Changes to a minibinder against a tail protein from unclassified Dolichocephalovirinae

Target tail protein (possibly a single domain): MASVIYDSFMQDLATAGLNMDTDTFKVALVTSAYVADKGLHDRFNDITGEVVGTGYTQSGQVSDGTLTLDTALHRLDITFGNVTWAGSTLTARGCVIYKVGATPALSPLVAYVDFGQNVSSTSAAFAVTFSSALRLQN

Starting binder: MEIEEVFIVFRDKNGKKIIKKVKAKSIDEVIKKQEEVYKKYPGPNYAIIKDKDGKKHQNNYVPLP

Here is the predicted structure of the unmutated complex.
């Protein structure tokens, strides 16, 4: 299953439903039971198959959004901080990035990121480093 | 942590799974090695980081869509 940006992210950006600079975002781990539907999934309450395991924090870990405007390249980069679950025993297929709202149904989705396989930890750190940015290119 | 061994797991251009041992003494160095792999073989990779106590930590190096 490929990584996707959820369609609703574009609308939520355009309608000020997201402030990528100041809002609180989380990264939650999901198993292969979650099948991202970029057209139909729009809020965290659409997420199924969230990881259950020792050391995993329900609903994920905070990951700060950072914006870099490059006027020479005419581009806005949106990056997310690395996240770690220490002392964890879990298996994940991917993760979802979302804005923390008042409830899961009020928590807009940003992206699903596929790890390319199931990845496991056993009483050790499970970490995610994002190698690139979400980009708005003009 | 005190890092003893690091392996990076990635897929080559044909989709074959490769496990490459690398030298790194810090998590930042591990991430730099994962970036080098990513530049040659775009796609997710992960590191298995064995500390001196024998624990195997994982770092997923993944592109945003």
């Amino acid at each position: 299953m490929a990584s996707v940006i959820y369609d609703s992210f574009m609308q939520d950006l355009a309608t000020a439903g997201l402030n990528m600079d100041t809002d609180t975002f989380k990264v939650a781990l999901v198993t292969s039971a979650y099948v991202a539907d970029k057209g139909l999934h729009d809020r965290f309450n659409d997420i199924t198959g969230e990881v259950v395991g020792t050391g995993y924090t329900q609903s994920g870990q905070v990951s700060d959004g950072t914006l870099t405007l490059d006027t020479a390249l005419h581009r806005l980069d949106i990056t997310f901080g690395n996240v770690t679950w220490a002392g964890s025993t879990l298996t994940a297929r991917g993760c979802v990035i979302y804005k923390v709202g008042a409830t899961p149904a009020l928590s807009p989705l940003v992206a699903y990121v596929d790890f390319g396989q199931n990845v496991s930890s056993t009483s050790a750190a499970f970490a995610v480093t994002f190698s690139s940015a979400l980009r708005l290119q003009n | 942590m005190e890092i003893e061994e690091v392996f990076i797991v990635f897929r080559d251009k044909n989709g074959k799974k490769i496990i490459k041992k690398v030298k790194a003494k810090s998590i930042d160095e591990v991430i730099k090695k994962q970036e080098e792999v990513y530049k040659k073989y775009p796609g997710p990779n992960y590191a298995i980081i064995k500390d001196k106590d024998g624990k195997k930590h994982q770092n997923n190096y993944v592109p945003l869509p």

All structures and changes in binding described here came from calculation, and none was measured.

Candidate 1 had glutamine in place of Tyr61, a residue of the binder's fourth strand that lay against target Thr129 and Ser131. The glutamine form was predicted to grip the target more tightly than the starting design, and it became the parent. Gln61 kept only the Ser131 contact. Binder Tyr46 also lost touch with target Val119, and binder Asn60 with target Phe115 and Val128. A flexible polar side chain may have suited the hydroxyl-bearing surface, but the contacts did not explain the gain.

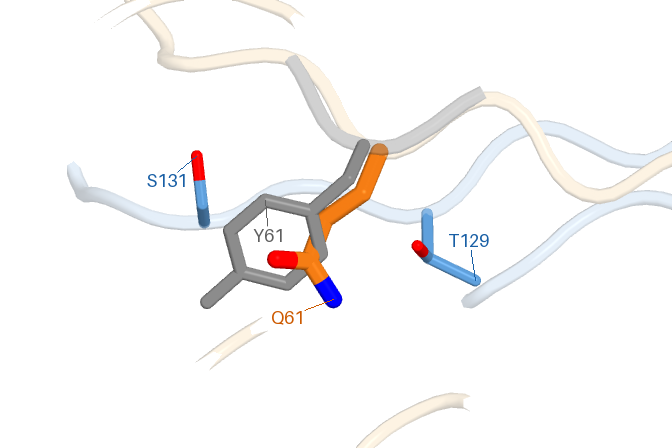
Glutamine (orange) in place of binder Tyr61 (gray), with target Thr129 and Ser131 (blue). Dashes in these pictures mark polar contacts in a single prediction; the text counts only contacts that most of the models share.

Candidate 2 had histidine in place of Lys55, which grazed target Ser123 from the fourth strand. With histidine adopted, the binder was expected to bind about as before, so the parent stayed. His55 rested on Ser123 and hydrogen-bonded to its backbone, and binder Lys56 gained a backbone bond with target Thr122. Among other shifts, binder Pro44 left target Phe115 and binder Gln58 lost its bond to target Ser120. Gains and losses may have cancelled.

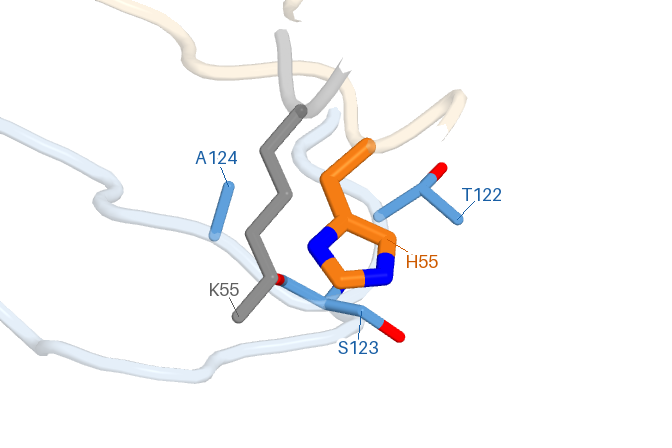
Histidine in place of binder Lys55, with target Thr122, Ser123 and Ala124.

Candidate 3 had alanine in place of Ile31, a first-helix residue in light contact with target Asn82 and Thr129. The calculations indicated that alanine strongly disfavored complex formation, and it was dropped. No reliable binding arrangement emerged. Such light contacts hardly accounted for so large a loss, so the isoleucine may also have supported the binder's own fold.

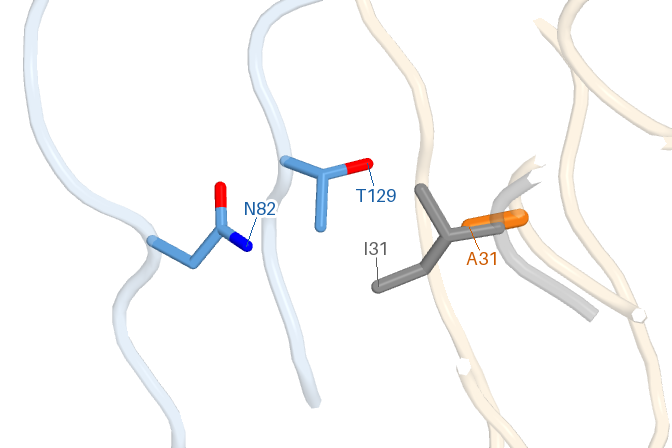
Alanine in place of binder Ile31, with target Asn82 and Thr129.

Candidate 4 had asparagine in place of Leu64 and phenylalanine in place of Pro65, both in the binder's C-terminal loop. Leu64 sat against target Phe80, Phe130, Ser132, Ala133 and Leu134, with a backbone hydrogen bond to Ser132. Pro65 met target Ser3, Val4, Ile5, Ala111 and Leu134. The variant's predicted grip was far looser than before, and the parent was kept. The complex could not be modelled with confidence. A polar amide in a greasy patch or a bulky ring at the chain end could each have been responsible.

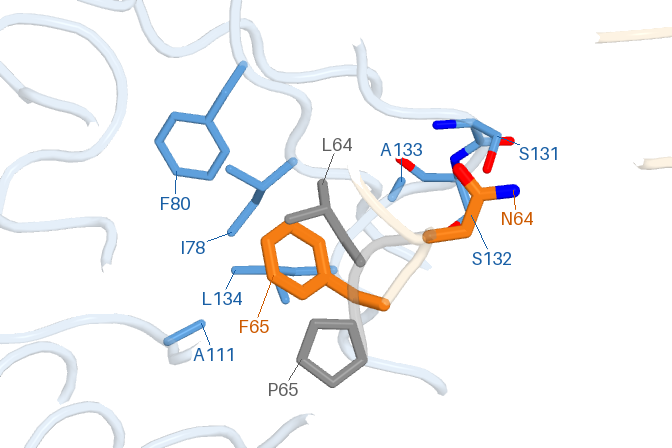
Asparagine and phenylalanine in place of binder Leu64 and Pro65, laid onto the parent's pose, with target residues including Phe80, Ala111 and Leu134.

Candidate 5 had serine in place of Pro63 and threonine in place of Leu64. Loop residue Pro63 only brushed target Val113, Ser131 and Ser132, while Leu64 occupied the hydrophobic patch around target Phe130. The pair was a large predicted loss for binding and was discarded. The binder's position on the target was left uncertain. Serine may have loosened the loop, and threonine offered less nonpolar surface than leucine, but their effects could not be separated.

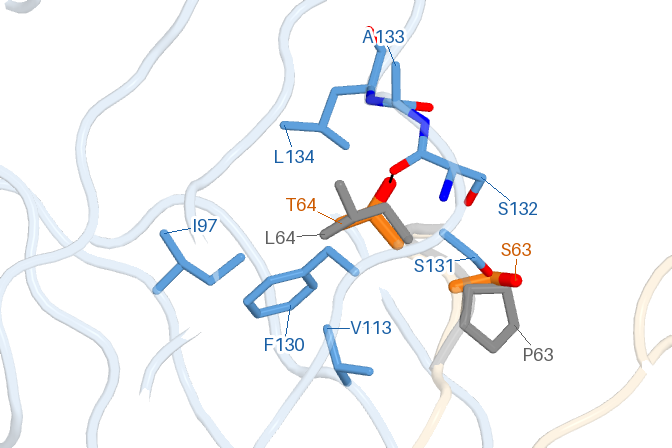
Serine and threonine in place of binder Pro63 and Leu64, with target residues including Val113, Phe130 and Leu134.

Candidate 6 had threonine in place of Gln58 and histidine in place of Leu64. Gln58, on the fourth strand, touched target Val119, bonded to the backbone of Ser120, and paired its own backbone with Ala125 and Ala127. Leu64 lay among target Phe80, Phe130 and Leu134. This form was predicted to grip far less tightly and was not kept. No dependable complex was found. A polar ring plausibly suited the leucine's site poorly, although threonine could have contributed.

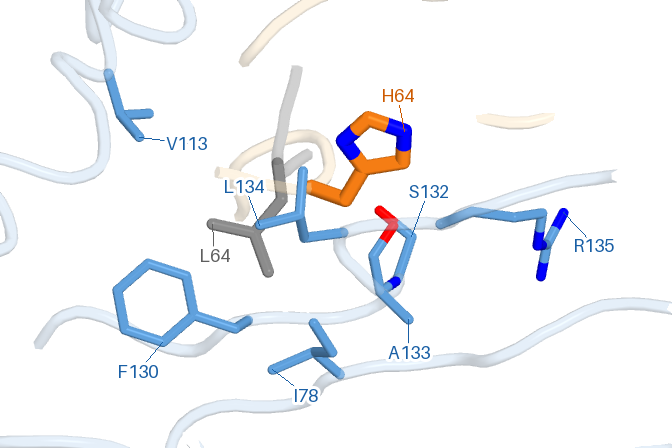
Histidine in place of binder Leu64, with target residues including Ile78, Phe130 and Leu134.

Candidate 7 had arginine in place of Pro63, which skimmed target Val113, Ser131 and Ser132, and valine in place of Leu64, from the neighboring hydrophobic patch. With both adopted, the binder was expected to bind much more loosely, so the parent stood. The model settled on no trustworthy placement. Valine preserved the nonpolar character but may have been too short, or arginine may have disturbed a loop that proline had held rigid.

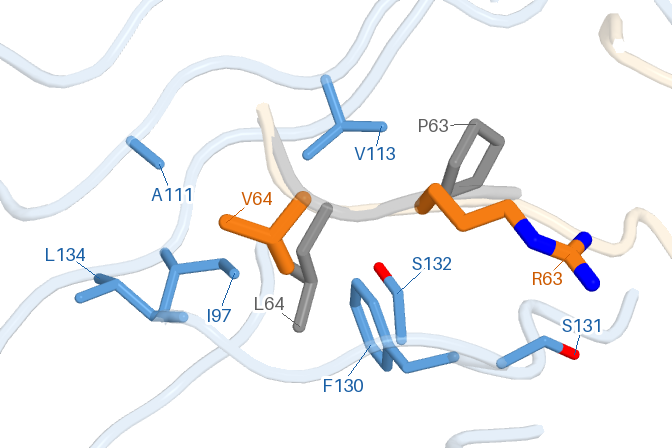
Arginine and valine in place of binder Pro63 and Leu64, with target residues including Val113, Phe130 and Leu134.

Candidate 8 had threonine in place of Lys55, at the fringe of target Ser123, and arginine in place of Pro65, which nestled against target Val4, Ile5, Ala111 and Leu134. The calculations indicated that the pair strongly disfavored complex formation, and it was set aside. The binding geometry was unresolved. Since position 55 had tolerated histidine, a long, charged side chain in proline's largely nonpolar site seemed the likelier cause, though this was not isolated.

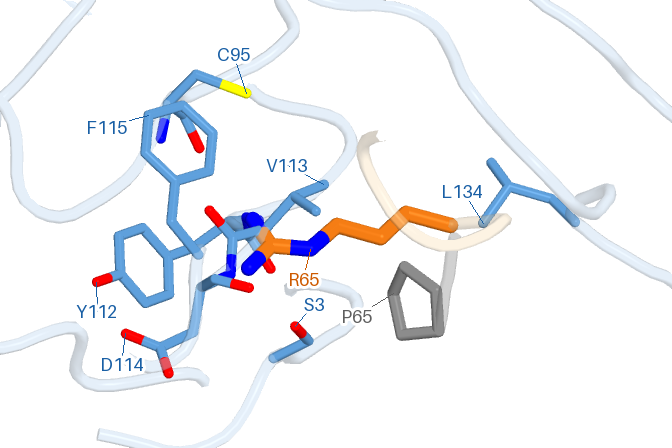
Arginine in place of binder Pro65, laid onto the parent's pose, with target residues including Ser3, Val113 and Leu134.

Candidate 9 had arginine in place of Tyr38, which leaned on target Ser131 from the first helix. The variant's computed grip was looser than before, and tyrosine was retained. Arg38 kept the contact and added a hydrogen bond to Ser131, so the contacts did not explain the loss. An exposed hydrogen bond competes with water and may have been worth less than the aromatic ring's packing.

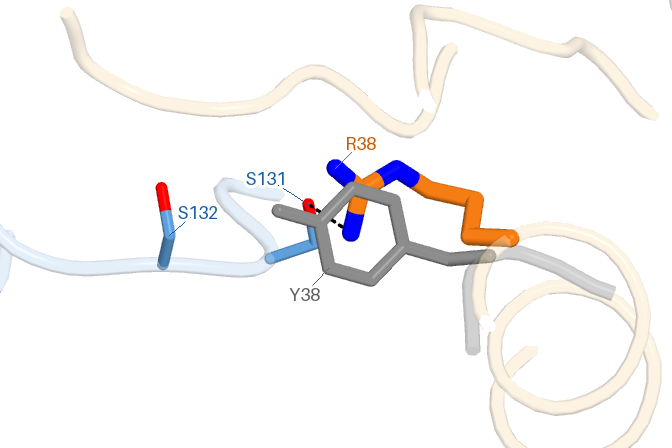
Arginine in place of binder Tyr38, with target Ser131 and Ser132.

Candidate 10 had phenylalanine in place of Asn60. This fourth-strand residue touched target Phe126, paired its backbone with Ala127 and Thr129, and made a further bond to the Ala127 backbone. Phenylalanine was a large predicted loss for binding and was rejected. The calculation gave no credible complex. The ring may have been too bulky for a position where the two backbones ran close together.

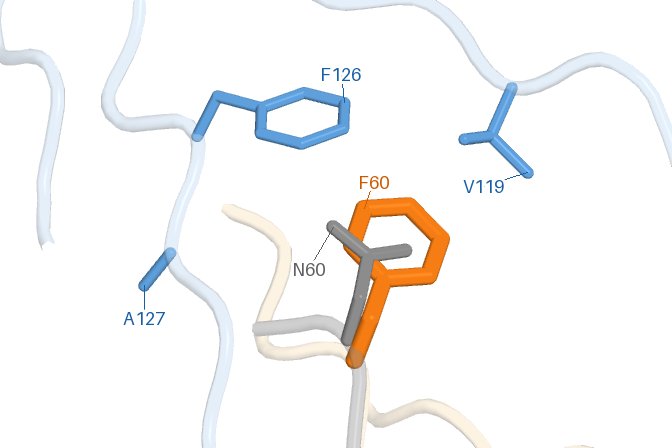
Phenylalanine in place of binder Asn60, with target Val119, Phe126 and Ala127.

Candidate 11 had glutamine in place of Pro65, the terminal residue lodged against target Ser3, Val4, Ile5, Ala111 and Leu134. The glutamine form was predicted to grip far less tightly, leaving the parent unchanged. It could not be placed reliably on the target. This single change showed that position 65 mattered in itself, probably because proline was compact, rigid and nonpolar.

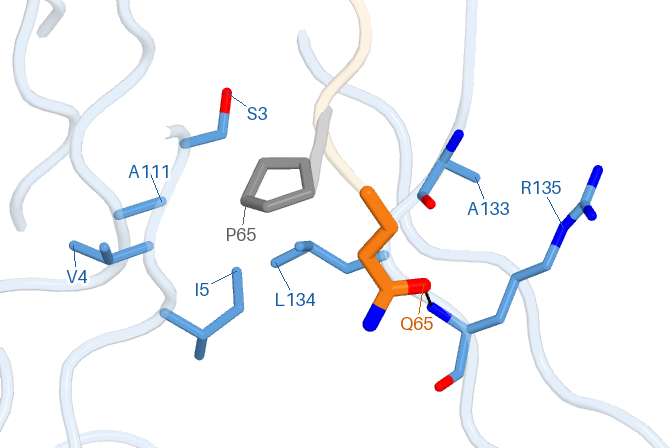
Glutamine in place of binder Pro65, with target residues including Val4, Ile5, Ala111 and Leu134.

Candidate 12 had isoleucine in place of Gln58, whose side chain met target Val119 and the backbone of Ser120. With isoleucine adopted, the binder was expected to bind much more tightly, and this became the parent. Ile58 gave up those contacts for target Ser121 and Phe126 while keeping the backbone pairing with Ala125 and Ala127. Binder Tyr46 regained target Val119, and binder Asn60 regained target Phe115 and Val128. A nonpolar, beta-branched residue probably both covered Phe126 and steadied the strand.

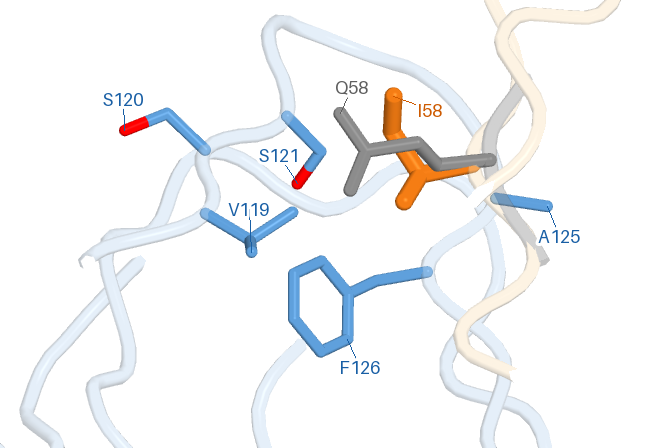
Isoleucine in place of binder Gln58, with target residues including Val119, Ser121 and Phe126.

Candidate 13 had phenylalanine in place of Pro65, next to target Ser3, Val4, Ile5, Ala111 and Leu134, this time as the only change. The calculations indicated that it strongly disfavored complex formation, so proline stayed. Phe65 kept most of those contacts and gained a backbone bond to target Ser132, but lost Ala111. Binder Asn60 also lost a backbone bond to target Thr129. Hydrophobicity alone was apparently insufficient, and the site seemed to need proline's shape or rigidity.

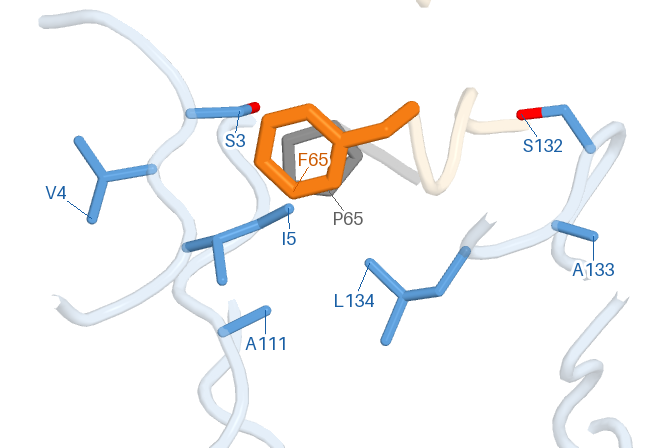
Phenylalanine in place of binder Pro65, with target residues including Val4, Ile5, Ala111 and Leu134.

Candidate 14 had threonine in place of Asn60, which now touched target Phe115, Phe126 and Val128 and bonded to Ala127 and Thr129. The variant's predicted grip was neither clearly tighter nor looser than before, and asparagine was kept. Thr60 retained Phe115 and the backbone pairing but lost the remaining contacts, while binder Asn59 came to rest on target Thr129. Taken with the phenylalanine result, this suggested that modest size mattered more here than the amide.

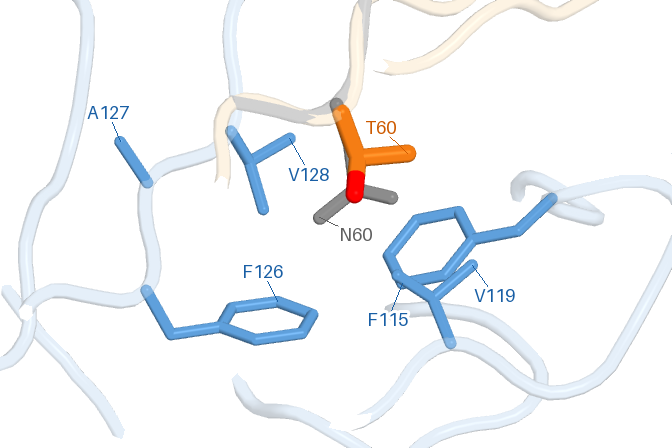
Threonine in place of binder Asn60, with target residues including Phe115, Phe126 and Val128.

Candidate 15 had threonine in place of Ile58, which covered target Ser121 and Phe126, and lysine in place of Pro65, beside target Ile5, Ala111 and Leu134. The combination was a large predicted loss for binding and went no further. No convincing bound arrangement appeared. Losing Pro65 had been costly by itself, so the result said little about threonine, which kept the branching at position 58 but was more polar.

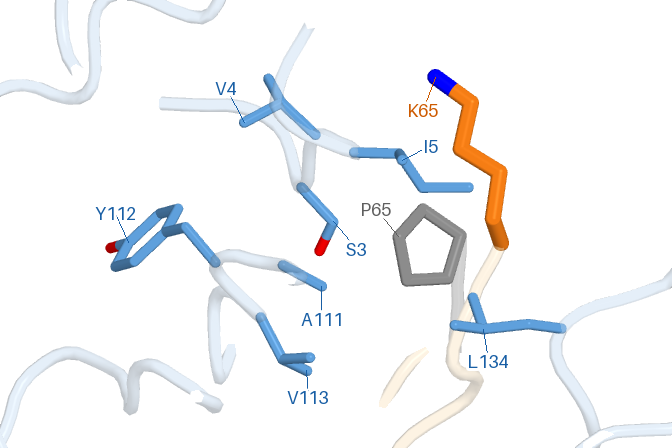
Lysine in place of binder Pro65, with target residues including Val4, Ile5 and Leu134.

Candidate 16 had tyrosine in place of Ile58, against target Ser121 and Phe126, and glutamine in place of Pro63, which lightly met target Ser3, Val113, Ser131 and Ser132. This form was predicted to grip far less tightly and was abandoned. Its orientation on the target remained doubtful. Tyrosine may have crowded the strand pairing, or glutamine may have let the loop wander.

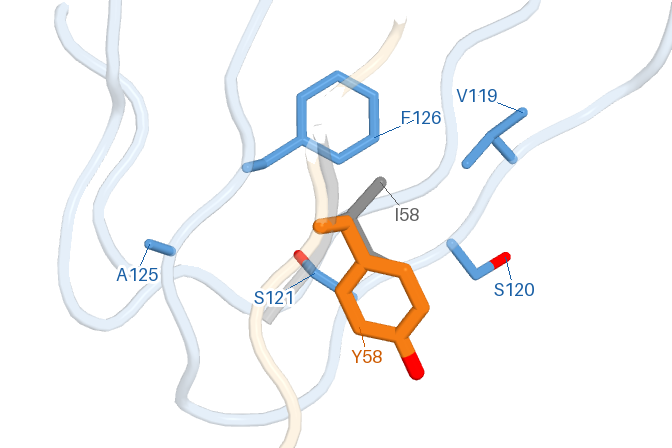
Tyrosine in place of binder Ile58, with target residues including Val119, Ser121 and Phe126.

Candidate 17 had glutamate in place of Lys17 and phenylalanine in place of Asn59. Lys17, on the second strand, had no lasting target contact, while Asn59, on the fourth, touched target Ala127 and hydrogen-bonded to Thr129. With both adopted, the binder was expected to bind more tightly, and it became the parent. Glu17 stayed clear of the target. Phe59 kept Ala127 without the hydrogen bond, and binder Tyr46 lost target Gln117. The ring may have covered the small alanine better, or the charge reversal may have acted indirectly, so neither change could be credited alone.

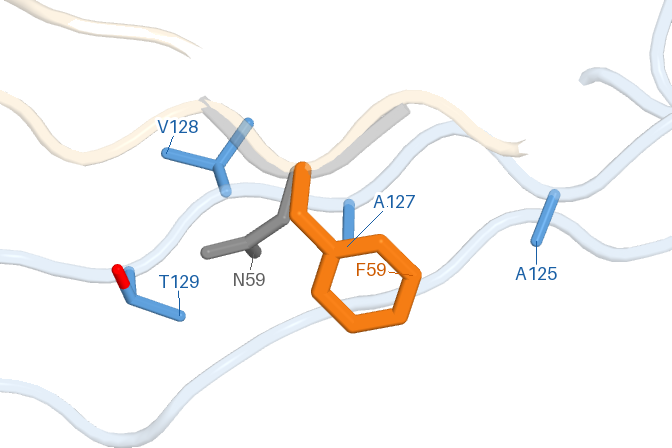
Phenylalanine in place of binder Asn59, with target Ala125, Ala127, Val128 and Thr129.

Candidate 18 had tyrosine in place of Phe10, a first-strand residue with no persistent target contact. The calculations indicated that tyrosine was roughly neutral toward complex formation, and the parent was retained. Tyr10 likewise stayed off the interface, where an added hydroxyl presumably mattered little.

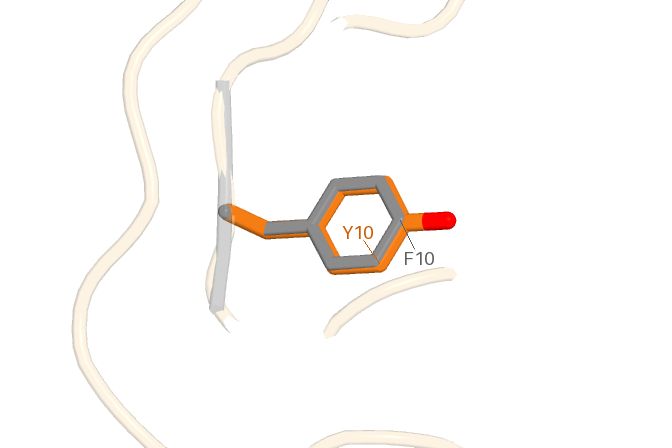
Tyrosine in place of binder Phe10, with no target residue near enough to be drawn.

The best design overall was candidate 17, carrying Glu17, Ile58, Phe59 and Gln61. It was predicted to bind far better than the starting design, with a confidently modelled interface.

Final binder: MEIEEVFIVFRDKNGKEIIKKVKAKSIDEVIKKQEEVYKKYPGPNYAIIKDKDGKKHIFNQVPLP

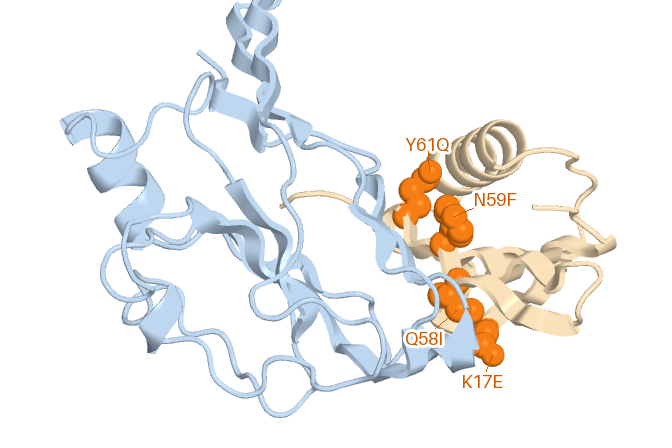
The final complex, with the target pale blue, the binder pale orange and the side chains that differ from the start as orange spheres.

The predictions favored a binder that paired its fourth strand with target Ala125 to Ser131 through the backbones of positions 58, 60 and 62. Along that strand they favored nonpolar, branched isoleucine at 58 against target Phe126, and a modest side chain such as asparagine or threonine at 60. Glutamine was preferred to tyrosine at 61, and phenylalanine at 59 was favored in company with Glu17. Binder His57 and Val62 were never varied, but met target Ala124 and Ala125, and target Val113, Phe115 and Phe130, respectively.

Beyond the strand, the predictions favored compact Pro65 against the target's N-terminal residues, Ala111 and Leu134, and nonpolar Leu64 against target Phe80, Phe130 and Leu134. Every candidate that altered positions 63 to 65 fared far worse, although only Pro65 was changed alone. In the helix, Ile31 and Tyr38 were best retained. The changes to avoid were a bulky ring at 60, replacement of the terminal proline, and loss of the helix's hydrophobic side chains, even in exchange for a new hydrogen bond.